# An antibody Fv against an eL8/eL30/eS12/Gadd45 domain protein

The binder covered the end of one target helix, the loop and strand that follow it, and the neighbouring C-terminal helix and tail. This surface mixes small hydrophobic patches, exposed backbone and several arginines. The target is a ribosomal protein eL8/eL30/eS12/Gadd45 domain-containing protein from unclassified Gemmatimonadota, possibly a single domain of it.

Target sequence: MTDAVTRLLGLGLRARRVVLGVAGVRARLQRGRLACVVLAADASPRTRDKVERLALARGVPVVRGPAAERLGAGLGRAAVQAVGVADAGLARGLVASSGG

Starting Fv: VH: EVQLQESGPSLVKPSQTLSLTCSVTGDSIRFDIWSWIRKFPGNKLEYMGYIQVEGRTNYHPSLKSRISITRDTSKNQYYLQLNSVTTEDTATYYCARLPPDYWGQGTSVTVSS VL: DIVLTQSPATLSVTPGDSVSLSCRASQSVSDLLHWYQQKSHESPRLLIKYATQSVSGIPSRFSGSGSGTDFTLSINSVETEDFGMYFCQQRNPLPFTFGGGTKLEIK

Predicted starting complex, target first:
Amino acid sequence: MTDAVTRLLGLGLRARRVVLGVAGVRARLQRGRLACVVLAADASPRTRDKVERLALARGVPVVRGPAAERLGAGLGRAAVQAVGVADAGLARGLVASSGG
Amino acid sequence: EVQLQESGPSLVKPSQTLSLTCSVTGDSIRFDIWSWIRKFPGNKLEYMGYIQVEGRTNYHPSLKSRISITRDTSKNQYYLQLNSVTTEDTATYYCARLPPDYWGQGTSVTVSS
Amino acid sequence: DIVLTQSPATLSVTPGDSVSLSCRASQSVSDLLHWYQQKSHESPRLLIKYATQSVSGIPSRFSGSGSGTDFTLSINSVETEDFGMYFCQQRNPLPFTFGGGTKLEIK
């Protein structure tokens, strides 16, 4: 059940509270300015390692999102493998919705 | 302010299972990444593993066959289970949030006949 | 596993001295290295995160430097409350590992 996740990310995107894409997410993790990361369910092993290792090193939880194509579509984009969430309240909502 | 408190037996016999509880107050364990770390006699620290969102875990490879970390979000507690202990598992055990920026006080566990 | 070698094992100093503690990694850990202090009968306390970054509530006399394989914790003008054990920890790659510690003691 990832409809709640894509809905919350859409709200975050309109509020400029998210960053899209692996490179952007990794850059923001270097600065310690993310509350969580949403990683596409079908992210490649290389992408998963690059993002999850850095997020874990920074103490930033990783939420399992929908497949990259669906994640992108919910955000008005093509396939998106990673989304960074800067807002703590939004991050808590995403984590609560992902508990299944 | 987040606080962590370890609890469990101080003495466990070899071959038994060590079970410890970390009780967390000040924030929900549903968020963030929660870990177990132990300190051996002689001041050697070992990172044992973590549990994070969605209940996903990662364990130190040397412990993978006998360690389990679980949680109960309704009690705001997470747990360490270490099977088949030996005297080499004698240590002070800490729970901590990653990066460890909040540590419990530690609980001393002796494995002895 | 990444081995972190801390030196010296023991450092005896008088309050007011400035000291440097070394942590050397067996391979590069980038800037993903933390420093902890542990006093007798207490939990470890995070002093420096990500090699060089200050931590809220930690006195400014503590500072960190280095990247890659060679890291230093500096204490300018040691105070009596600073005596205890100091550990480095790396977080890249798994499993996370700690150094063997440096004991800072009164001369």
């Amino acid at each position: 059940m990832t409809d709640a996740v894509t809905r919350l990310l859409g709200l975050g995107l309109r509020a400029r509270r998210v960053v899209l894409g692996v490179a952007g997410v990794r850059a923001r993790l270097q600065r310690g300015r993310l509350a969580c990361v949403v990683l596409a369910a079908d992210a490649s092993p290389r992408t998963r390692d690059k993002v999850e290792r850095l997020a874990l090193a920074r103490g930033v939880p990783v939420v399992r999102g929908p497949a990259a194509e669906r994640l992108g579509a919910g955000l008005g984009r093509a396939a998106v493998q990673a989304v960074g969430v800067a807002d703590a309240g939004l991050a808590r909502g995403l984590v609560a919705s992902s508990g299944g | 302010e987040v606080q962590l408190q370890e609890s469990g037996p101080s003495l466990v016999k070899p071959s038994q299972t060590l079970s410890l509880t970390c009780s967390v107050t000040g924030d929900s364990i549903r968020f963030d990444i929660w870990s177990w770390i132990r300190k051996f006699p002689g001041n050697k620290l070992e990172y044992m593993g973590y549990i994070q969102v969605e209940g996903r875990t990662n364990y130190h490879p040397s412990l993978k066959s006998r360690i389990s970390i679980t949680r109960d979000t309704s009690k705001n507690q997470y747990y360490l289970q270490l099977n088949s202990v030996t005297t080499e598992d004698t240590a002070t055990y800490y729970c901590a949030r990653l990066p460890p920026d909040y540590w419990g006080q530690g609980t001393s566990v002796t494995v002895s006949s | 596993d990444i081995v972190l070698t801390q030196s010296p094992a023991t450092l005896s100093v008088t309050p007011g001295d400035s000291v440097s503690l070394s942590c050397r990694a067996s391979q590069s850990v980038s800037d993903l290295l933390h420093w902890y202090q542990q006093k007798s009968h207490e939990s470890p306390r995070l002093l420096i995160k990500y090699a060089t970054q200050s931590v809220s509530g930690i006195p400014s006399r503590f500072s960190g430097s280095g990247s890659g394989t060679d890291f230093t914790l500096s204490i300018n003008s040691v105070e009596t409350e600073d005596f205890g054990m100091y550990f480095c920890q790396q977080r890249n790659p798994l499993p996370f590992t700690f150094g063997g510690g440096t004991k800072l003691e009164i001369k």

All structures and binding outcomes here were computed, with nothing measured. H: and L: mark the binder's heavy and light chains, numbered sequentially rather than by an antibody scheme, and unprefixed residues belong to the target. Each candidate was made from and compared with the reference, the best design up to that point.

## 1. H:Phe31→Tyr

H:Phe31→Tyr left predicted affinity about the same. In CDR-H1, either ring lay against Arg92 and Val95 on the target's C-terminal helix, and the added hydroxyl found no partner. The starting design remained the reference.

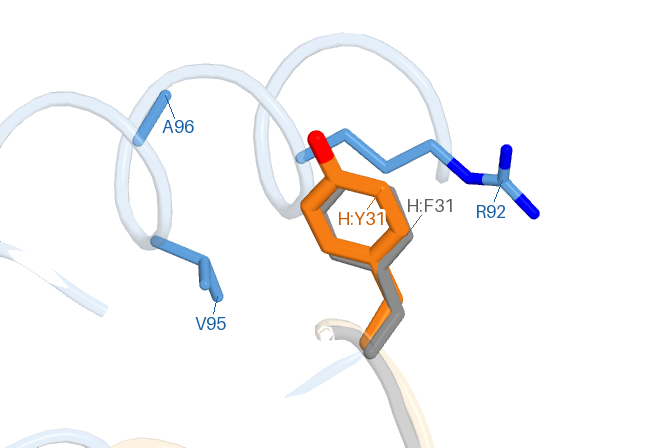
H:Phe31→Tyr beside Arg92, Val95 and Ala96, with the old side chain gray, the new one orange and target residues blue. The close-ups each come from a single predicted structure, whose polar contacts are dashed; some don't hold up in repeat predictions, and the text doesn't count them.

## 2. H:Phe31→Val + L:Leu32→Trp

With H:Phe31→Val + L:Leu32→Trp, the Fv was predicted to bind far worse. H:Phe31 had covered Arg92 and Val95, and L:Leu32 in CDR-L1 had touched Ala57, but the candidate could not be placed reliably. Losing the ring, crowding Ala57 with an indole, or both could be responsible. Neither substitution was kept.

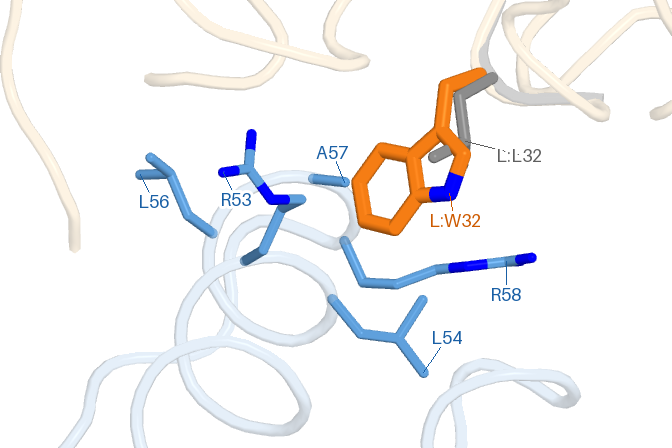
L:Leu32→Trp, laid onto the reference pose, near Arg53, Leu56, Ala57 and Arg58.

## 3. L:Pro93→Val

L:Pro93→Val gave a higher predicted affinity. The CDR-L3 proline had only grazed Arg53, and valine made no consistent target contact. L:Arg91 also lost its hydrogen bond to the Leu56 backbone, so the contacts do not explain the gain. Removing proline's constraint may have let the loop settle differently. This candidate became the reference.

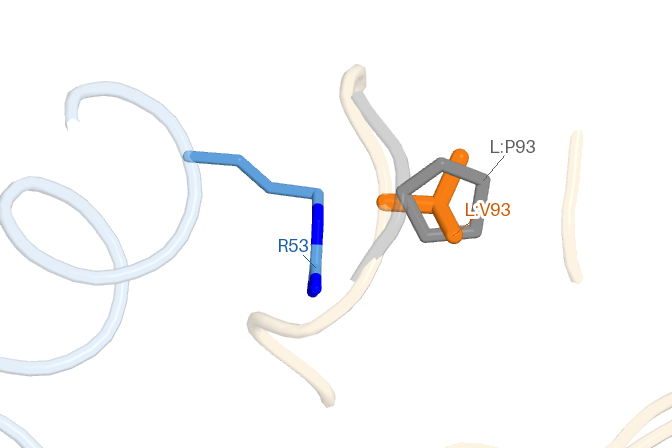
L:Pro93→Val near Arg53.

## 4. H:Val53→Ala

Predicted affinity was far lower after H:Val53→Ala. The CDR-H2 valine had sat against Pro61 and Val95, bridging the target's loop and C-terminal helix. With alanine, no dependable binding pose emerged. A lone methyl group was probably too small to fill this hydrophobic patch, and valine was retained.

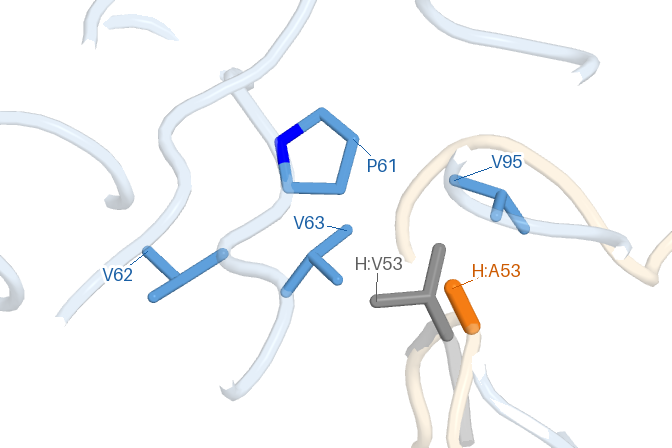
H:Val53→Ala among Pro61, Val62, Val63 and Val95.

## 5. H:Glu54→Gln

The candidate carrying H:Glu54→Gln was predicted to bind better. In CDR-H2, glutamate had rested against Val63, Arg64 and Ser98 and hydrogen-bonded to the Arg64 backbone. Glutamine kept all of these except the Ser98 contact, while H:Ile33 gained contact with Leu56.

The glutamate had formed no salt bridge with Arg64. A neutral amide of the same length plausibly served the backbone bond without the cost of partly burying a charge. The substitution was carried forward.

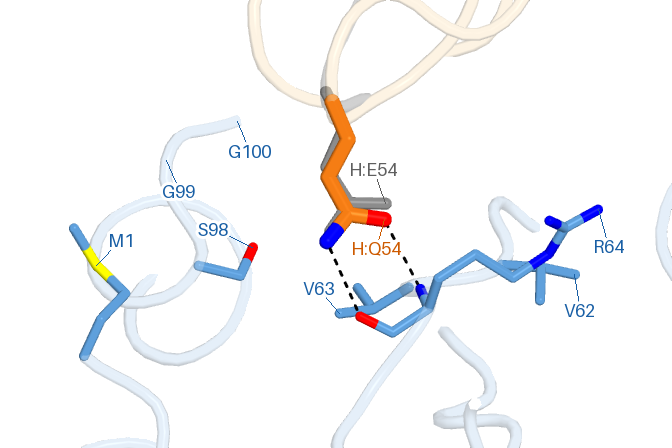
H:Glu54→Gln beside Val62, Val63, Arg64 and Ser98.

## 6. H:Gln52→Leu

H:Gln52→Leu was predicted to bind far worse. This CDR-H2 glutamine had hydrogen-bonded to the backbone of Val62 in the target's strand, and the leucine candidate had no reliable pose. Leucine's side chain cannot make that bond and probably left a polar backbone group unsatisfied. The reference was unchanged.

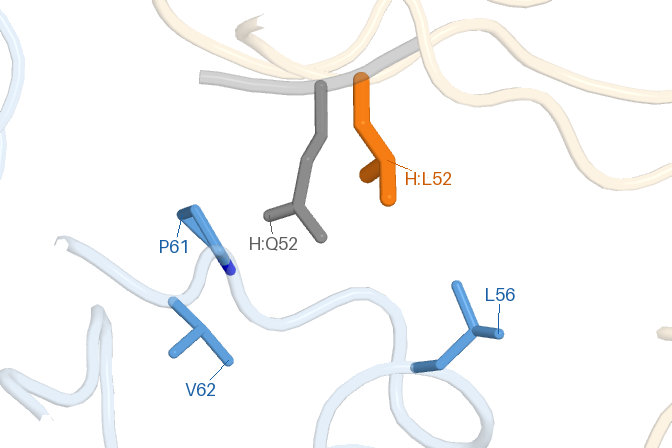
H:Gln52→Leu near Leu56, Pro61 and Val62.

## 7. H:Gln54→Ser

For H:Gln54→Ser, predicted affinity was much lower. Glutamine had lain along Val63 and Arg64 and bonded to the Arg64 backbone, whereas serine left the complex's arrangement uncertain. Though polar, serine probably lacked the reach shared by glutamate and glutamine. Glutamine stayed.

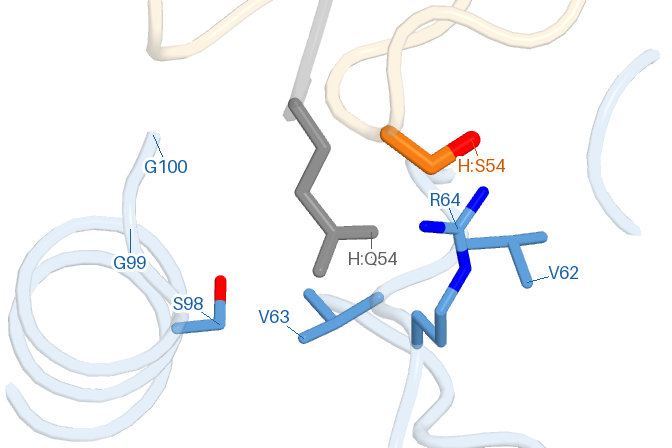
H:Gln54→Ser beside Val62, Val63, Arg64 and Ser98.

## 8. H:Phe31→Tyr + L:Arg91→Leu

Together, H:Phe31→Tyr + L:Arg91→Leu raised predicted affinity. Tyrosine preserved the contacts with Arg92 and Val95. In CDR-L3, arginine's hydrogen bond to the Ala57 backbone gave way to leucine packing against Ala57, and L:Tyr50 now bonded to that backbone. H:Gln54 gained contact with Ser98 and H:Pro99 with Arg58, while H:Arg30 left Ala96.

Leucine may suit the small nonpolar Ala57, and it removed a positive charge facing an arginine-rich helix. Tyrosine alone had made little difference in the starting design, but leucine was never tested alone, so the gain belongs to the pair. Both entered the reference.

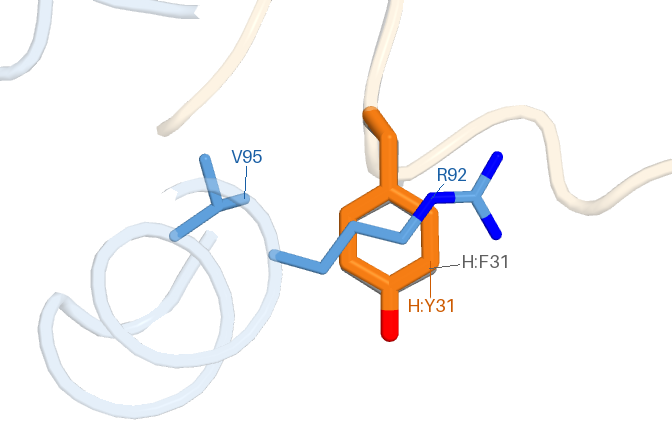
H:Phe31→Tyr against Arg92 and Val95.

## 9. H:Leu98→Phe

The Fv was predicted to bind far worse with H:Leu98→Phe. The CDR-H3 leucine had only skimmed Leu56 and Gly59, whereas phenylalanine pressed against both. H:Gln54 gained hydrogen bonds to the backbone of Ser98 and Gly100. However, H:Ile33 lost Pro61, H:Pro99 lost Arg58, and the salt bridge from H:Arg56 to Glu52 broke. The larger ring seems to have made its contacts by displacing its neighbours, and it was not kept.

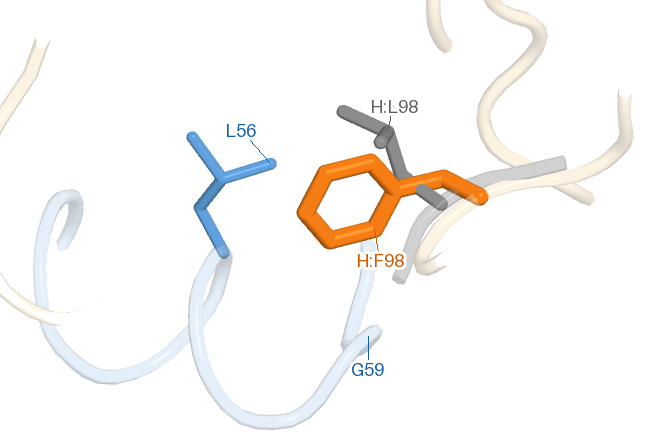
H:Leu98→Phe next to Leu56 and Gly59.

## 10. L:Phe96→Leu

L:Phe96→Leu made no appreciable difference to predicted affinity. The CDR-L3 ring had touched Leu56, which the smaller leucine did not consistently reach. H:Pro99 also lost contact with Arg58 and Gly59, and L:Asp31 lost its salt bridge to Arg58. The contacts do not explain why these losses cost so little. The reference kept phenylalanine.

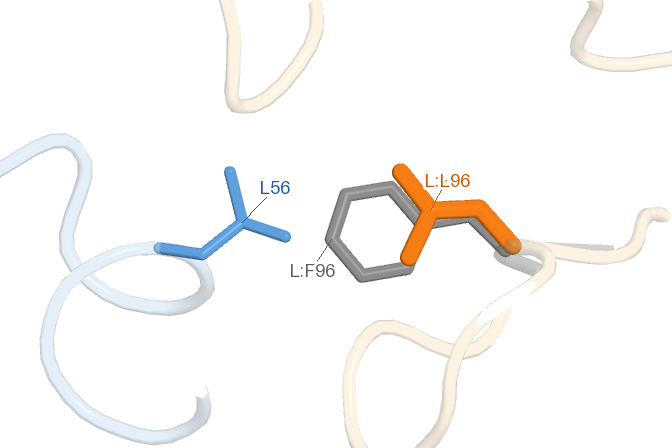
L:Phe96→Leu near Leu56.

## 11. H:Pro99→Leu + L:Asn92→Tyr

Combining H:Pro99→Leu + L:Asn92→Tyr sharply lowered predicted affinity. The CDR-H3 proline had fitted against Arg58 and Gly59, and L:Asn92 in CDR-L3 had bonded to Arg53 through its own backbone. The candidate gave no trustworthy pose. Either larger side chain could have disturbed its loop, and their effects could not be separated. Both were dropped.

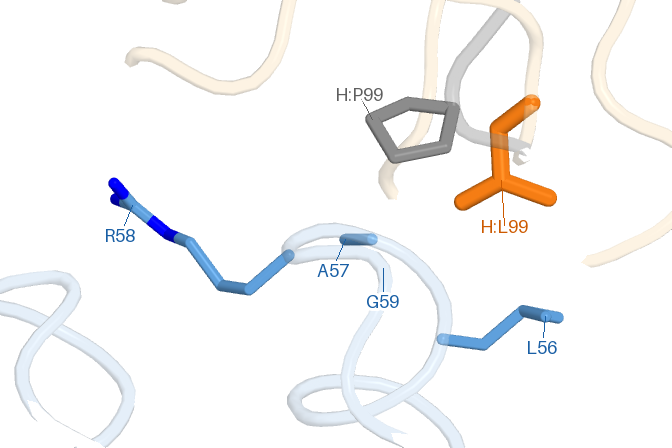
H:Pro99→Leu, laid onto the reference pose, near Leu56, Ala57, Arg58 and Gly59.

## 12. L:Asn92→Gly

L:Asn92→Gly produced a candidate predicted to bind far worse. The hydrogen bond to Arg53 disappeared, glycine only brushed Arg53 and Ala57, and the Fv adopted a different pose. Since glycine still has the backbone groups for that bond, asparagine may have helped hold the loop in the necessary shape. Asparagine was retained.

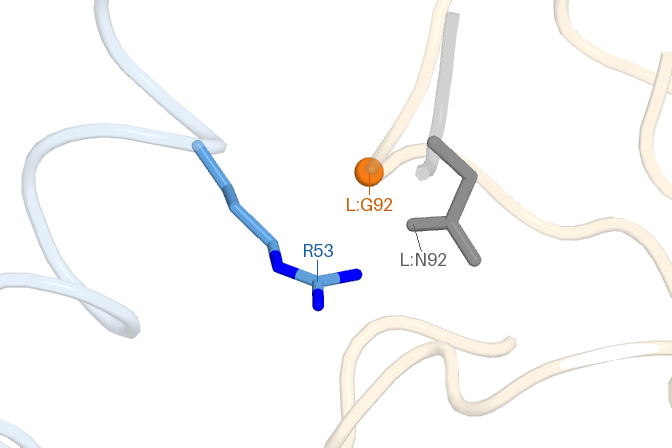
L:Asn92→Gly near Arg53.

## 13. H:Gln54→Ser

H:Gln54→Ser, now made in the updated reference, again gave a far lower predicted affinity. Glutamine's contacts with Val63, Arg64 and Ser98 and its bond to the Arg64 backbone were replaced by a glancing contact with Val62. H:Val53 lost Val63, and H:Arg56 lost its bond to the Val62 backbone and came close to Arg48 instead of Arg64.

New contacts between H:Arg30 and Ala96 evidently did not compensate. The longer side chain appears to help seat CDR-H2 as a whole along the strand, and the reference stood.

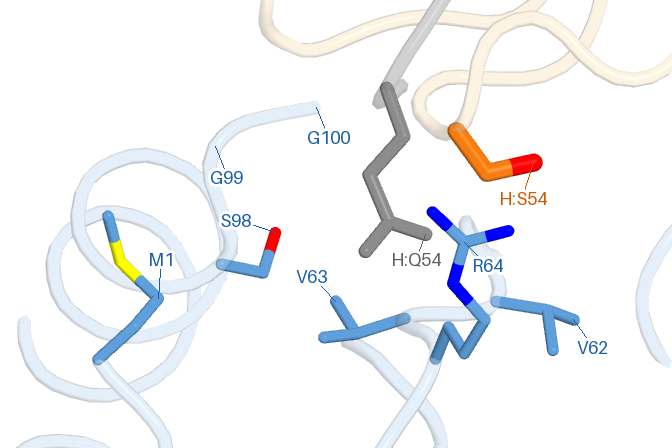
H:Gln54→Ser near Val62, Val63, Arg64 and Ser98.

## 14. H:Asp27→Glu

Predicted affinity was essentially unchanged by H:Asp27→Glu. The CDR-H1 aspartate had formed a salt bridge with Arg92, while the longer glutamate had no persistent target contact. That bridge probably contributed little, as is common for ion pairs exposed to water. Aspartate stayed in the reference.

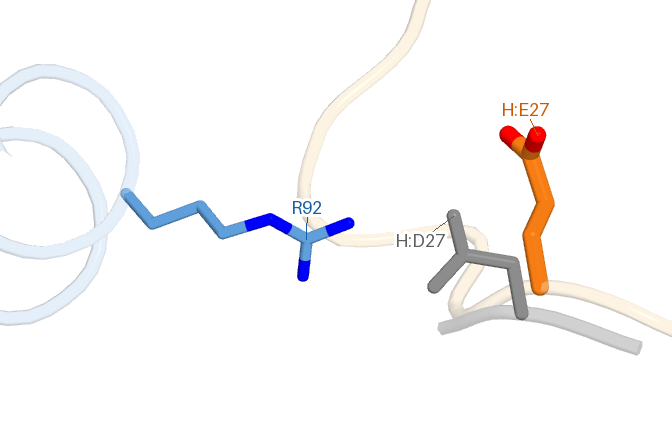
H:Asp27→Glu near Arg92.

## 15. L:Phe96→Tyr

With L:Phe96→Tyr, the Fv was predicted to bind about as well as the reference. Tyrosine kept the ring against Leu56 and added a hydrogen bond to the Ala57 backbone. That bond may only have repaid the cost of taking the hydroxyl out of water. The substitution was not adopted.

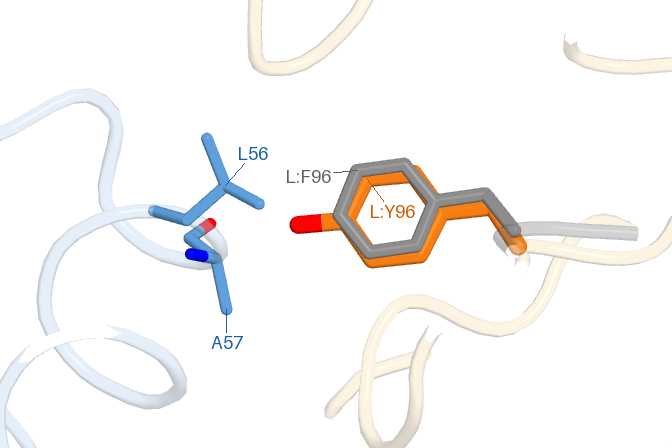
L:Phe96→Tyr beside Leu56 and Ala57.

## The final design and what the target favors

Candidate 8 was the best overall, carrying H:Phe31→Tyr + H:Glu54→Gln + L:Arg91→Leu + L:Pro93→Val. It was predicted to bind far better than the starting design, and its interface was modelled with confidence.

Final Fv: VH: EVQLQESGPSLVKPSQTLSLTCSVTGDSIRYDIWSWIRKFPGNKLEYMGYIQVQGRTNYHPSLKSRISITRDTSKNQYYLQLNSVTTEDTATYYCARLPPDYWGQGTSVTVSS VL: DIVLTQSPATLSVTPGDSVSLSCRASQSVSDLLHWYQQKSHESPRLLIKYATQSVSGIPSRFSGSGSGTDFTLSINSVETEDFGMYFCQQLNVLPFTFGGGTKLEIK

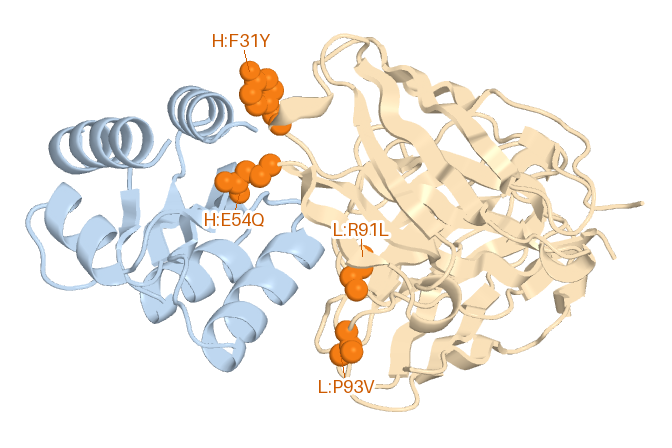
The final complex, with the target pale blue, the binder pale orange and side chains that differ from the start shown as orange spheres.

Along the strand from Val62 to Arg64, the predictions favor long polar side chains that reach the backbone: glutamine at H:52 and, in preference to glutamate, at H:54. Between them, H:53 needs enough hydrophobic bulk, as valine provided, to cover Pro61, Val63 and Val95. Either phenylalanine or tyrosine at H:31 suits Arg92 and Val95.

Around Leu56 to Gly59, the predictions favor nonpolar side chains of moderate size, namely H:Leu98, H:Pro99, L:Leu32 and L:Leu91, although only the first was varied alone. CDR-L3 did best with asparagine at L:92 and valine at L:93. L:96 accepted phenylalanine, leucine or tyrosine, and H:27 accepted either acid.

The predictions argue against shortening H:53 or H:54, removing the polar group at H:52, placing glycine at L:92, or fitting a phenyl ring at H:98. Extra contacts were not enough in themselves to raise predicted affinity, particularly when neighbouring contacts were lost.